# A nanobody meets a helix-turn-helix domain

How does a nanobody grip a small, largely helical surface where greasy side chains lie beside polar ones? Covering the former releases water favorably, but burying the latter costs energy unless they find new partners. Our target, a Cro/C1-type helix-turn-helix DNA-binding domain protein, poses this problem. Nothing here is measured: every structure and outcome is a computed prediction.

Target sequence: MYHVDVNKLNGKIAERNTTKEALADAIGINRSTFYRRLKTSTLTIRDIHGICKELSLTANEAVEIFLAA

Starting nanobody: QVQLVESGGGLVQAGGSLRLSCAASGRTSGISIVGWFRQAQGKEREFVATIIWIGDITYYTNSVKGRFTISRDDATNTVYLQMNSLKPEDTAIYYCAARTGDVTLNVVSRSLYAYWGQGTQVTVSS

Backbone model:
């Protein structure tokens, strides 16, 4: 089962000078829901699209972060 | 409520190419993920490639990465699988499958796909 590579996600958040809290707000979910979905790998397509848009991720970056083996 | 029809299979020499099509009809506005699976004789149906509708994110099983390309044409509700540098090991029945709604990214689990085509045979001769 694939999982979220939280280290790579955190790296992109830092690179874009933002926070997980600001990212959760930007994609329209509360922070506790965001952290829970990260921990349990239950981010939805809408969540992932919002993250990719906010962080300006390429498709390759999205695969490496959200579909990590 | 979604119907999928595969086409484009056939017999091809090793090293050759084929392009599979998956035409979607019915309530297609709800499609969120389309995947290709394949089943070789005596094996379980296995994941090949997927395209996530929003953002056009694509993902491939390791054995086809660099050789296969999944794409879609929104105007015709058709998903393509371009298969290059084909090997005898690629011989299988190829199925397209779809998920609808705002689902999780478990793209490789065939049990999560609600809609399936009837399959198209690809045979790669050595």
């Amino acid at each position: 089962m694939y999982h979220v590579d939280v280290n790579k996600l955190n790296g992109k958040i830092a690179e874009r000078n933002t926070t997980k809290e600001a990212l959760a707000d930007a994609i329209g979910i509360n922070r506790s829901t965001f952290y829970r979905r990260l921990k349990t790998s239950t981010l939805t397509i809408r969540d992932i699209h919002g993250i990719c848009k906010e962080l300006s991720l390429t498709a390759n970056e999205a695969v490496e972060i959200f579909l990590a083996a | 409520q979604v119907q999928l029809v595969e086409s484009g299979g056939g017999l091809v020499q090793a090293g050759g190419s084929l392009r599979l099509s998956c035409a979607a009809s019915g309530r297609t506005s709800g499609i969120s993920i389309v995947g290709w699976f394949r089943q070789a004789q005596g094996k379980e149906r296995e994941f090949v490639a997927t395209i996530i509708w929003i953002g056009d994110i694509t993902y491939y099983t390791n054995s086809v990465k660099g050789r296969f390309t999944i794409s879609r044409d929104d105007a015709t509700n058709t998903v393509y699988l371009q298969m290059n540098s084909l090997k005898p090991e690629d011989t299988a029945i190829y199925y397209c499958a779809a998920r609808t709604g705002d689902v999780t990214l478990n793209v490789v689990s065939r049990s999560l796909y609600a809609y399936w085509g009837q399959g198209t045979q690809v045979t790669v001769s050595s």

Numbering runs sequentially along each chain and follows no antibody scheme. Each trial alters the incumbent, the best design so far.

## The edges of CDR2 and CDR3

Trial 1 pairs I54V with N106S. The binder's Ile54, in CDR2, rests against target Ile45 and His49, while its Asn106, in CDR3, grazes target Met1. In which direction does the pair push predicted binding?

Result: Downward, with no reliable binding geometry from which to read contacts. Both side chains shrink, but neither can be blamed individually.

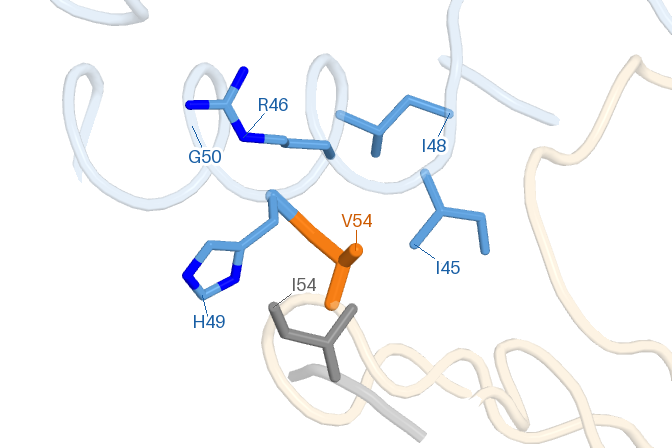
I54V near target Ile45 and His49, with the old side chain gray, the new one orange and target residues blue. Dashes in these pictures mark polar contacts in a single prediction; a bond that most other predictions lack is treated as absent in the text.

Trial 2 changes the same lightly engaged Asn106 alone. True or false: N106P is predicted to cost binding.

Result: True, and the docking becomes uncertain. Proline restricts the backbone, which may distort CDR3.

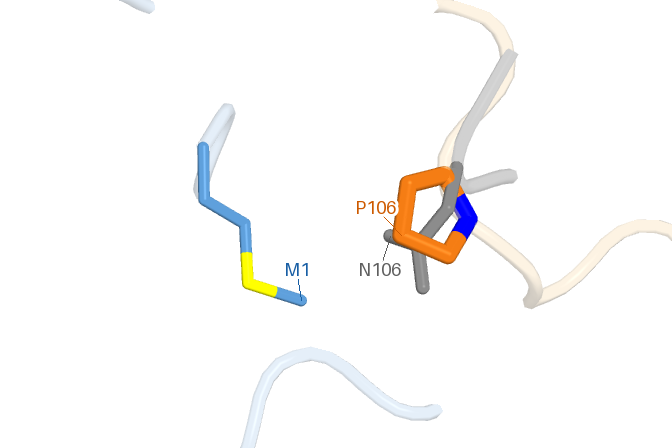
N106P near target Met1, with the variant laid onto the earlier design's pose.

Trial 3 concerns CDR2's Ile57, which brushes target Ala59, Ala62 and Val63. In the model, does I57V tighten or loosen the complex?

Result: It loosens it, leaving no dependable placement. Valine, one carbon smaller, may fall short of that nonpolar helix face.

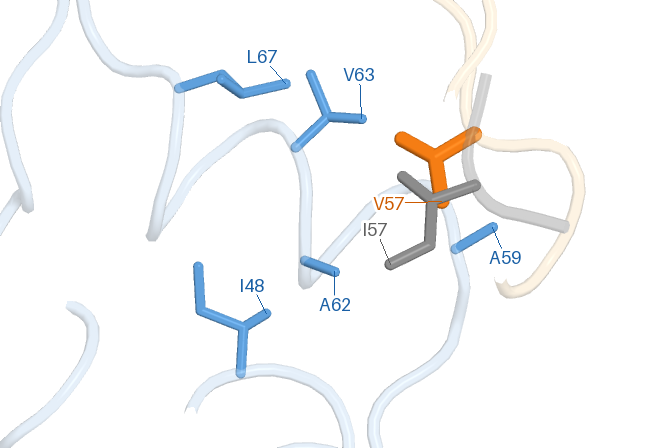
I57V near target Ala59, Ala62 and Val63.

Trial 4 enlarges CDR3's Gly101 and Val107, which skim target Ile45 and Leu67 respectively. Which way do G101A and V107L move predicted binding?

Result: Downward, and the complex is poorly defined. Lost flexibility or crowding could be responsible; the pairing hides which.

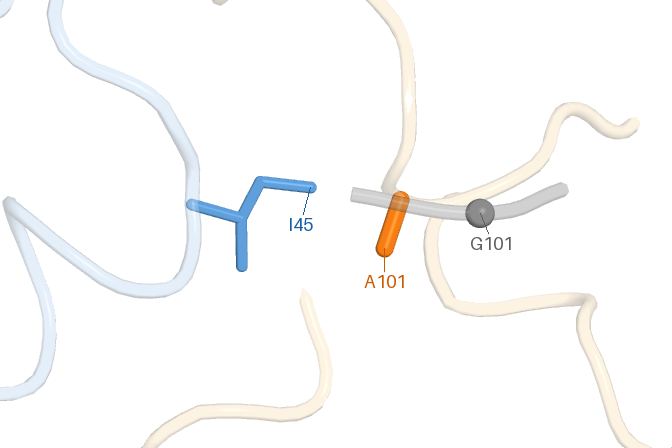
G101A near target Ile45, with the variant laid onto the earlier design's pose.

## Around target Ile45 and Leu67

Trial 5 involves CDR3's Val103, hydrogen-bonded backbone to backbone with target Ile45. True or false: V103I would cost binding in the model.

Result: True; no convincing arrangement emerges. Isoleucine offers the same backbone groups, so its extra bulk may be the difficulty.

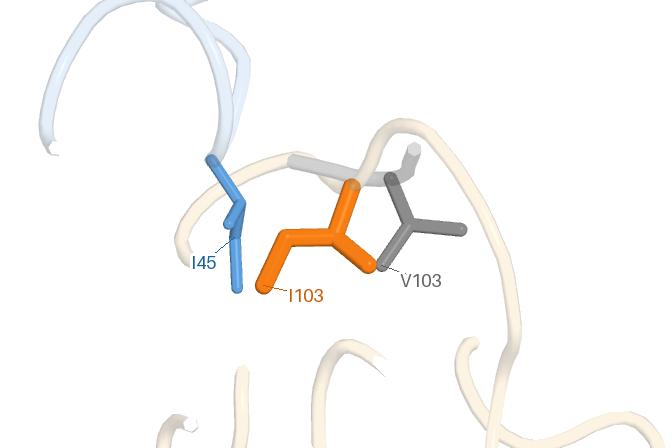
V103I beside target Ile45.

Trial 6 takes CDR3's Leu105, nestled against target Ile45, Ile48 and Leu67. Does L105S tighten or loosen the modelled complex?

Result: It loosens it, and the binder's position becomes doubtful. Small, polar serine probably leaves this greasy patch poorly covered.

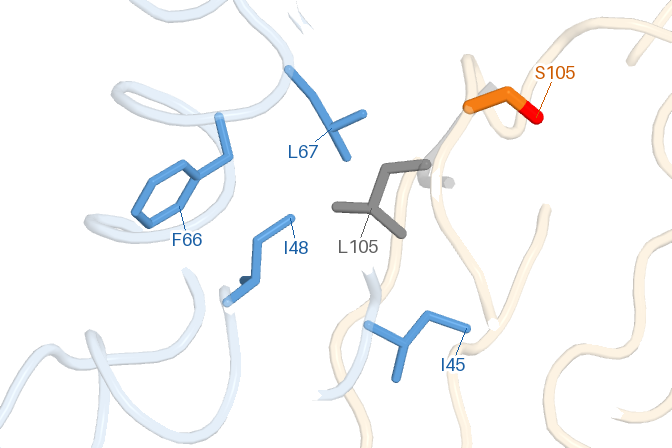
L105S near target Ile45, Ile48 and Leu67, with the variant laid onto the earlier design's pose.

Trial 7 combines I52Y and Y59M in CDR2. Ile52 contacts target Ile45; Tyr59 hydrogen-bonds to target Tyr2 and lies against it, Val63 and Leu67. Where does predicted binding go?

Result: Downward, without a trustworthy structure. One position gains a ring and the other loses one, and their effects cannot be separated.

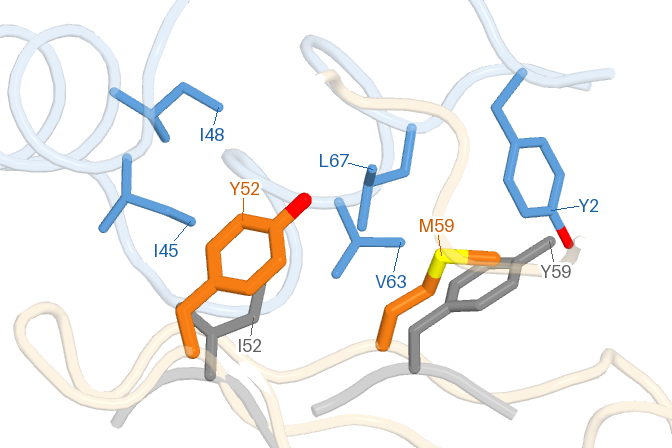
I52Y and Y59M near target Tyr2, Ile45, Val63 and Leu67.

Trial 8 changes only Tyr59, with those same contacts. True or false: Y59K is expected to cost binding.

Result: True, and the docking is again unresolved. A charge plausibly sits badly beside target Val63 and Leu67.

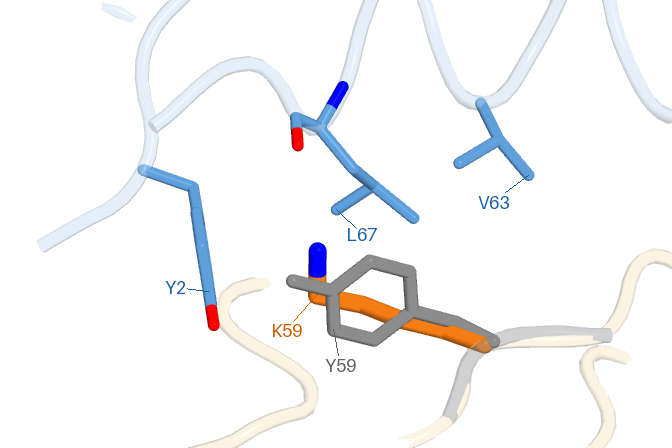
Y59K near target Tyr2, Val63 and Leu67, with the variant laid onto the earlier design's pose.

Trial 9 addresses CDR3's Asp102. It hydrogen-bonds to target Thr44 and the backbone of Ile45 and Arg46, and forms a salt bridge with Arg46. Does D102Y tighten or loosen the computed complex?

Result: It loosens it, yielding no credible geometry. Bulky, neutral tyrosine probably cannot reproduce the compact carboxylate's network.

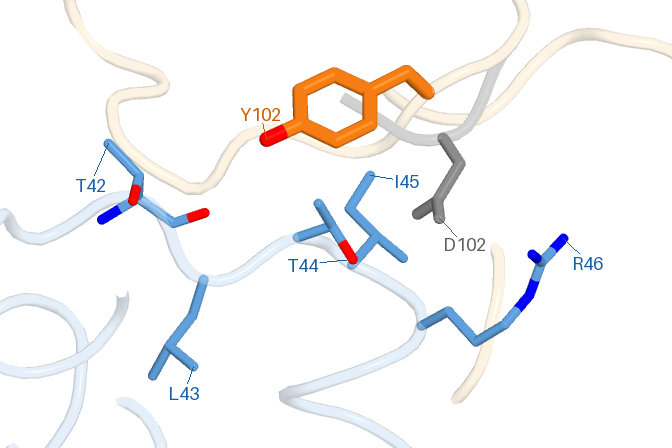
D102Y near target Thr44, Ile45 and Arg46, with the variant laid onto the earlier design's pose.

## The base of CDR3 and the turn of CDR2

Trial 10 alters Arg99, at the start of CDR3, which has no lasting contact with the target. In which direction does R99N push predicted binding?

Result: Upward, and this becomes the incumbent. Asn99 makes no lasting contact either, but Val103 now presses against target Ile45, while the binder's Ile33 and Ile54 release it. The benefit seems indirect, perhaps through loop shape or reduced positive charge.

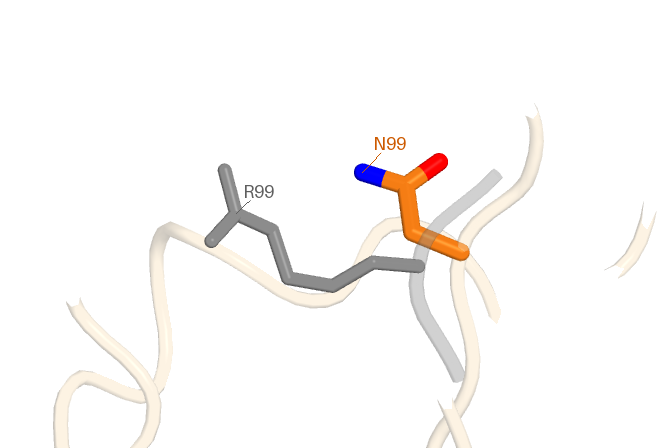
R99N, with no target residue close enough to be drawn.

Trial 11 gives a side chain to CDR2's Gly55, which also lacks a steady partner. True or false: G55D would cost predicted binding.

Result: False; binding gains, and the substitution is kept. Asp55 lies against target His49 and hydrogen-bonds to it, while Asp102's intermittent salt bridge with target Arg46 reappears. The carboxylate likely supplies a partner that glycine cannot.

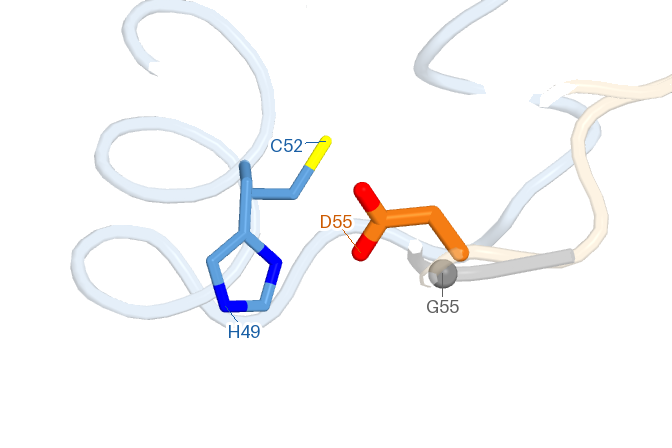
G55D near target His49 and Cys52.

## The middle of CDR3

Trial 12 revisits Val103, which now meets target Ile45 through both packing and a backbone hydrogen bond. Does V103W tighten or loosen the modelled complex?

Result: It loosens it greatly, and the binder cannot be placed with confidence. Together with the isoleucine variant, this suggests little room beyond valine.

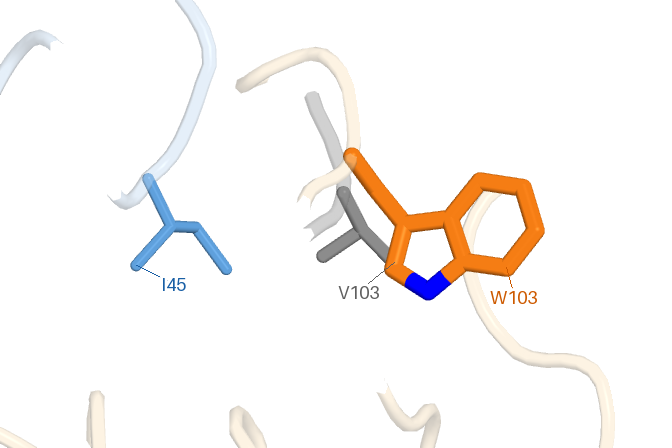
V103W beside target Ile45.

Trial 13 returns to Leu105, now touching target Thr44, Ile45 and Ile48 and sharing a backbone hydrogen bond with target Leu43. Which way does L105F move predicted binding?

Result: Downward. Phe105 keeps the hydrogen bond and reaches target Phe66 and Leu67, but leaves Thr44. The binder's Thr104 and Val107 gain contacts, yet Ile57 loses target Ala62 and Asp102 loses its salt bridge. The rigid ring may shift the interface unfavorably.

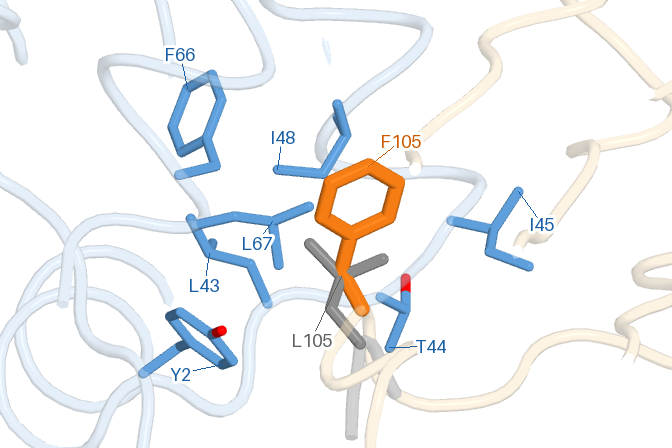
L105F among target Leu43, Ile45, Ile48, Phe66 and Leu67.

Trial 14 starts from the same Leu105 contacts. True or false: L105M would cost binding in the model.

Result: False; binding is about the same, and the incumbent stays. Met105 retains the backbone bond and covers target Ile45, Ile48 and Leu67. A flexible, leucine-sized nonpolar chain apparently suffices.

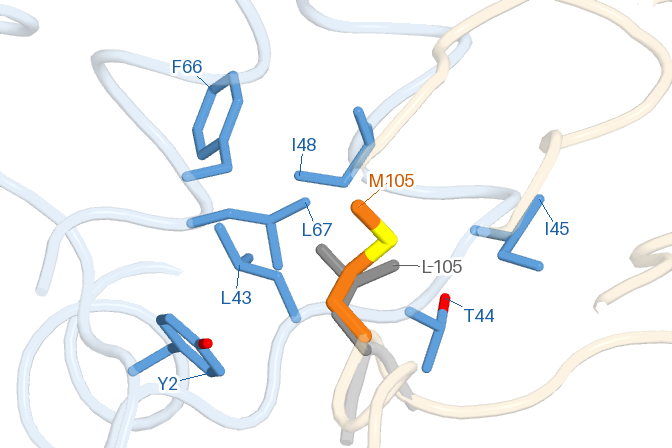
L105M among target Leu43, Ile45, Ile48 and Leu67.

## CDR2 and the polar contacts

Trial 15 pairs T58K with Y59V. The binder's Thr58 grazes target Val63, and Tyr59 now rests only on target Leu67. Does the pair tighten or loosen the computed complex?

Result: It tightens it, and both substitutions enter the incumbent. Lys58 still only grazes Val63, whereas Val59 contacts target Tyr2 and Leu67, and Val107 also meets Tyr2. Better nonpolar packing is plausible, though neither substitution can take sole credit.

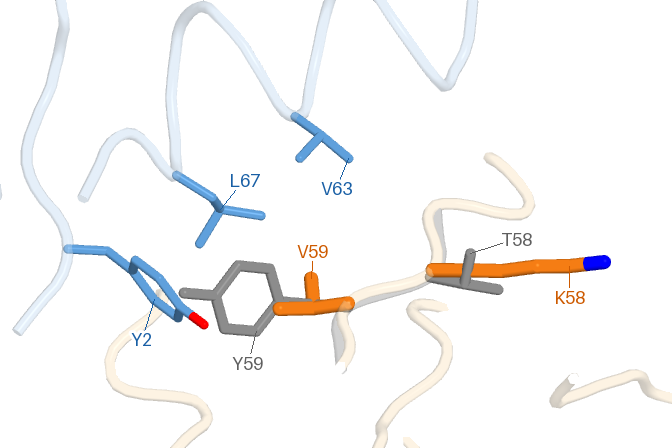
T58K and Y59V near target Tyr2, Val63 and Leu67.

Trial 16 neutralizes Asp55, the hydrogen-bonding partner of target His49. In which direction does D55N push predicted binding?

Result: Downward. Asn55 keeps both the bond and the packing, so the contacts alone do not explain the loss. Negative charge may matter, particularly if His49 is partly protonated.

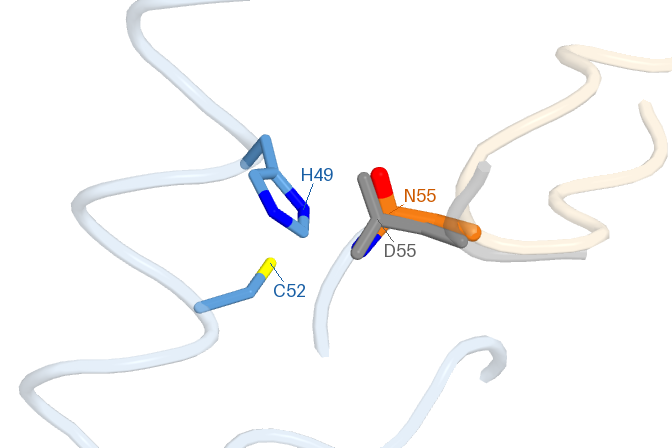
D55N near target His49 and Cys52.

Trial 17 lengthens Asp102, still hydrogen-bonded to target Thr44 and the backbone of Ile45 and Arg46. True or false: D102E is expected to cost binding.

Result: True, and heavily. Glu102 keeps the bonds to Thr44 and Arg46 but loses the one to Ile45, and neither it nor Leu105 packs against Thr44 any longer. With charge preserved, precise reach appears essential.

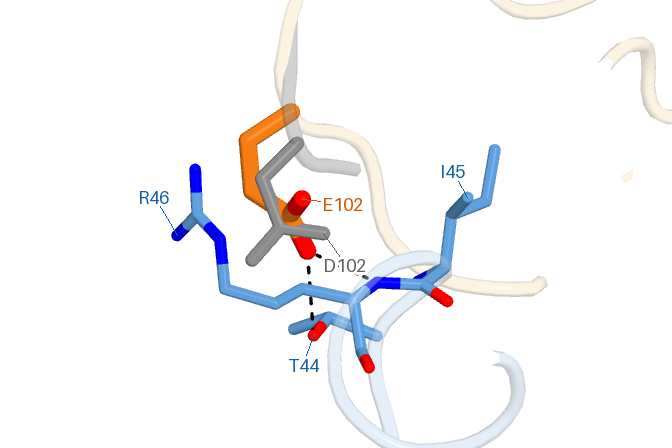
D102E near target Thr44, Ile45 and Arg46.

Trial 18 varies Lys58, in glancing contact with target Val63. Does K58H tighten or loosen the modelled complex?

Result: Neither appreciably, so lysine stays. His58 is equally peripheral, suggesting that lysine is not specifically required.

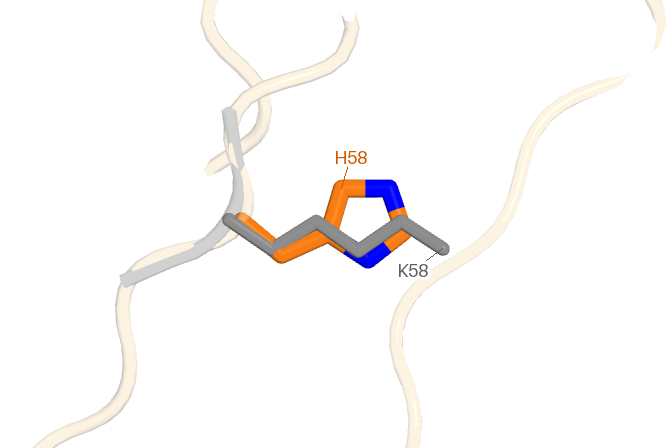
K58H, with no target residue close enough to be drawn.

Trial 19 enlarges Ile52, which leans on target Ile45. Where does I52W send predicted binding?

Result: Sharply downward. Trp52 reaches target Ile45, Ile48 and Leu67, and Ile33 regains Ile45. However, Leu105 loses target Thr44 and Ile45 while picking up Leu43. The large ring probably competes with Leu105 for the same patch.

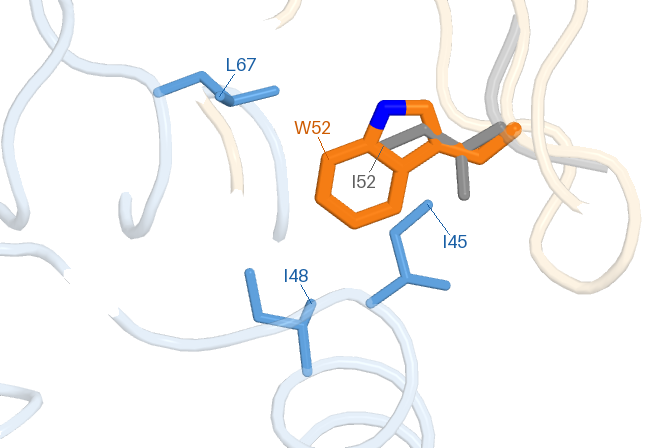
I52W near target Ile45, Ile48 and Leu67.

## What this target wants

The best design carries G55D, T58K, Y59V and R99N. It is predicted to bind far better than the starting nanobody, with a confidently modelled interface.

Final sequence: QVQLVESGGGLVQAGGSLRLSCAASGRTSGISIVGWFRQAQGKEREFVATIIWIDDIKVYTNSVKGRFTISRDDATNTVYLQMNSLKPEDTAIYYCAANTGDVTLNVVSRSLYAYWGQGTQVTVSS

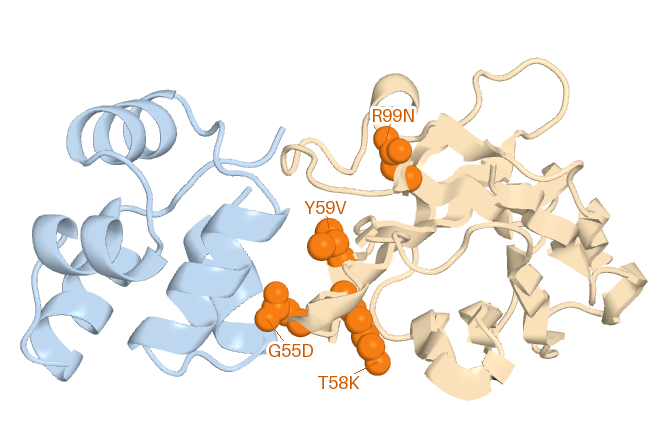
The final complex, with the target pale blue, the binder pale orange and side chains that differ from the start as orange spheres.

The predictions favor a nonpolar center of moderate-sized side chains. Binder Ile52 and Val103 meet target Ile45, and leucine or methionine at binder position 105 covers target Ile45, Ile48 and Leu67. Around these, Ile54 lies against target His49, Ile57 against Ala59 and Ala62, and Val59 against Tyr2 and Leu67, with the binder's Val107 and Val108 also on Tyr2.

They also favor two aspartates: Asp102 for target Thr44 and the adjoining backbone, and Asp55 for target His49. Asparagine is preferred to arginine at binder position 99, while position 58 accepts lysine or histidine.

In the binder, the predictions argue against aromatic rings at 52, 102, 103 and 105, serine at 105, lysine at 59 and proline at 106. Even conservative substitutions fare worse at 55, 57, 102 and 103, so exact size and charge appear to matter more than simply touching more of the target.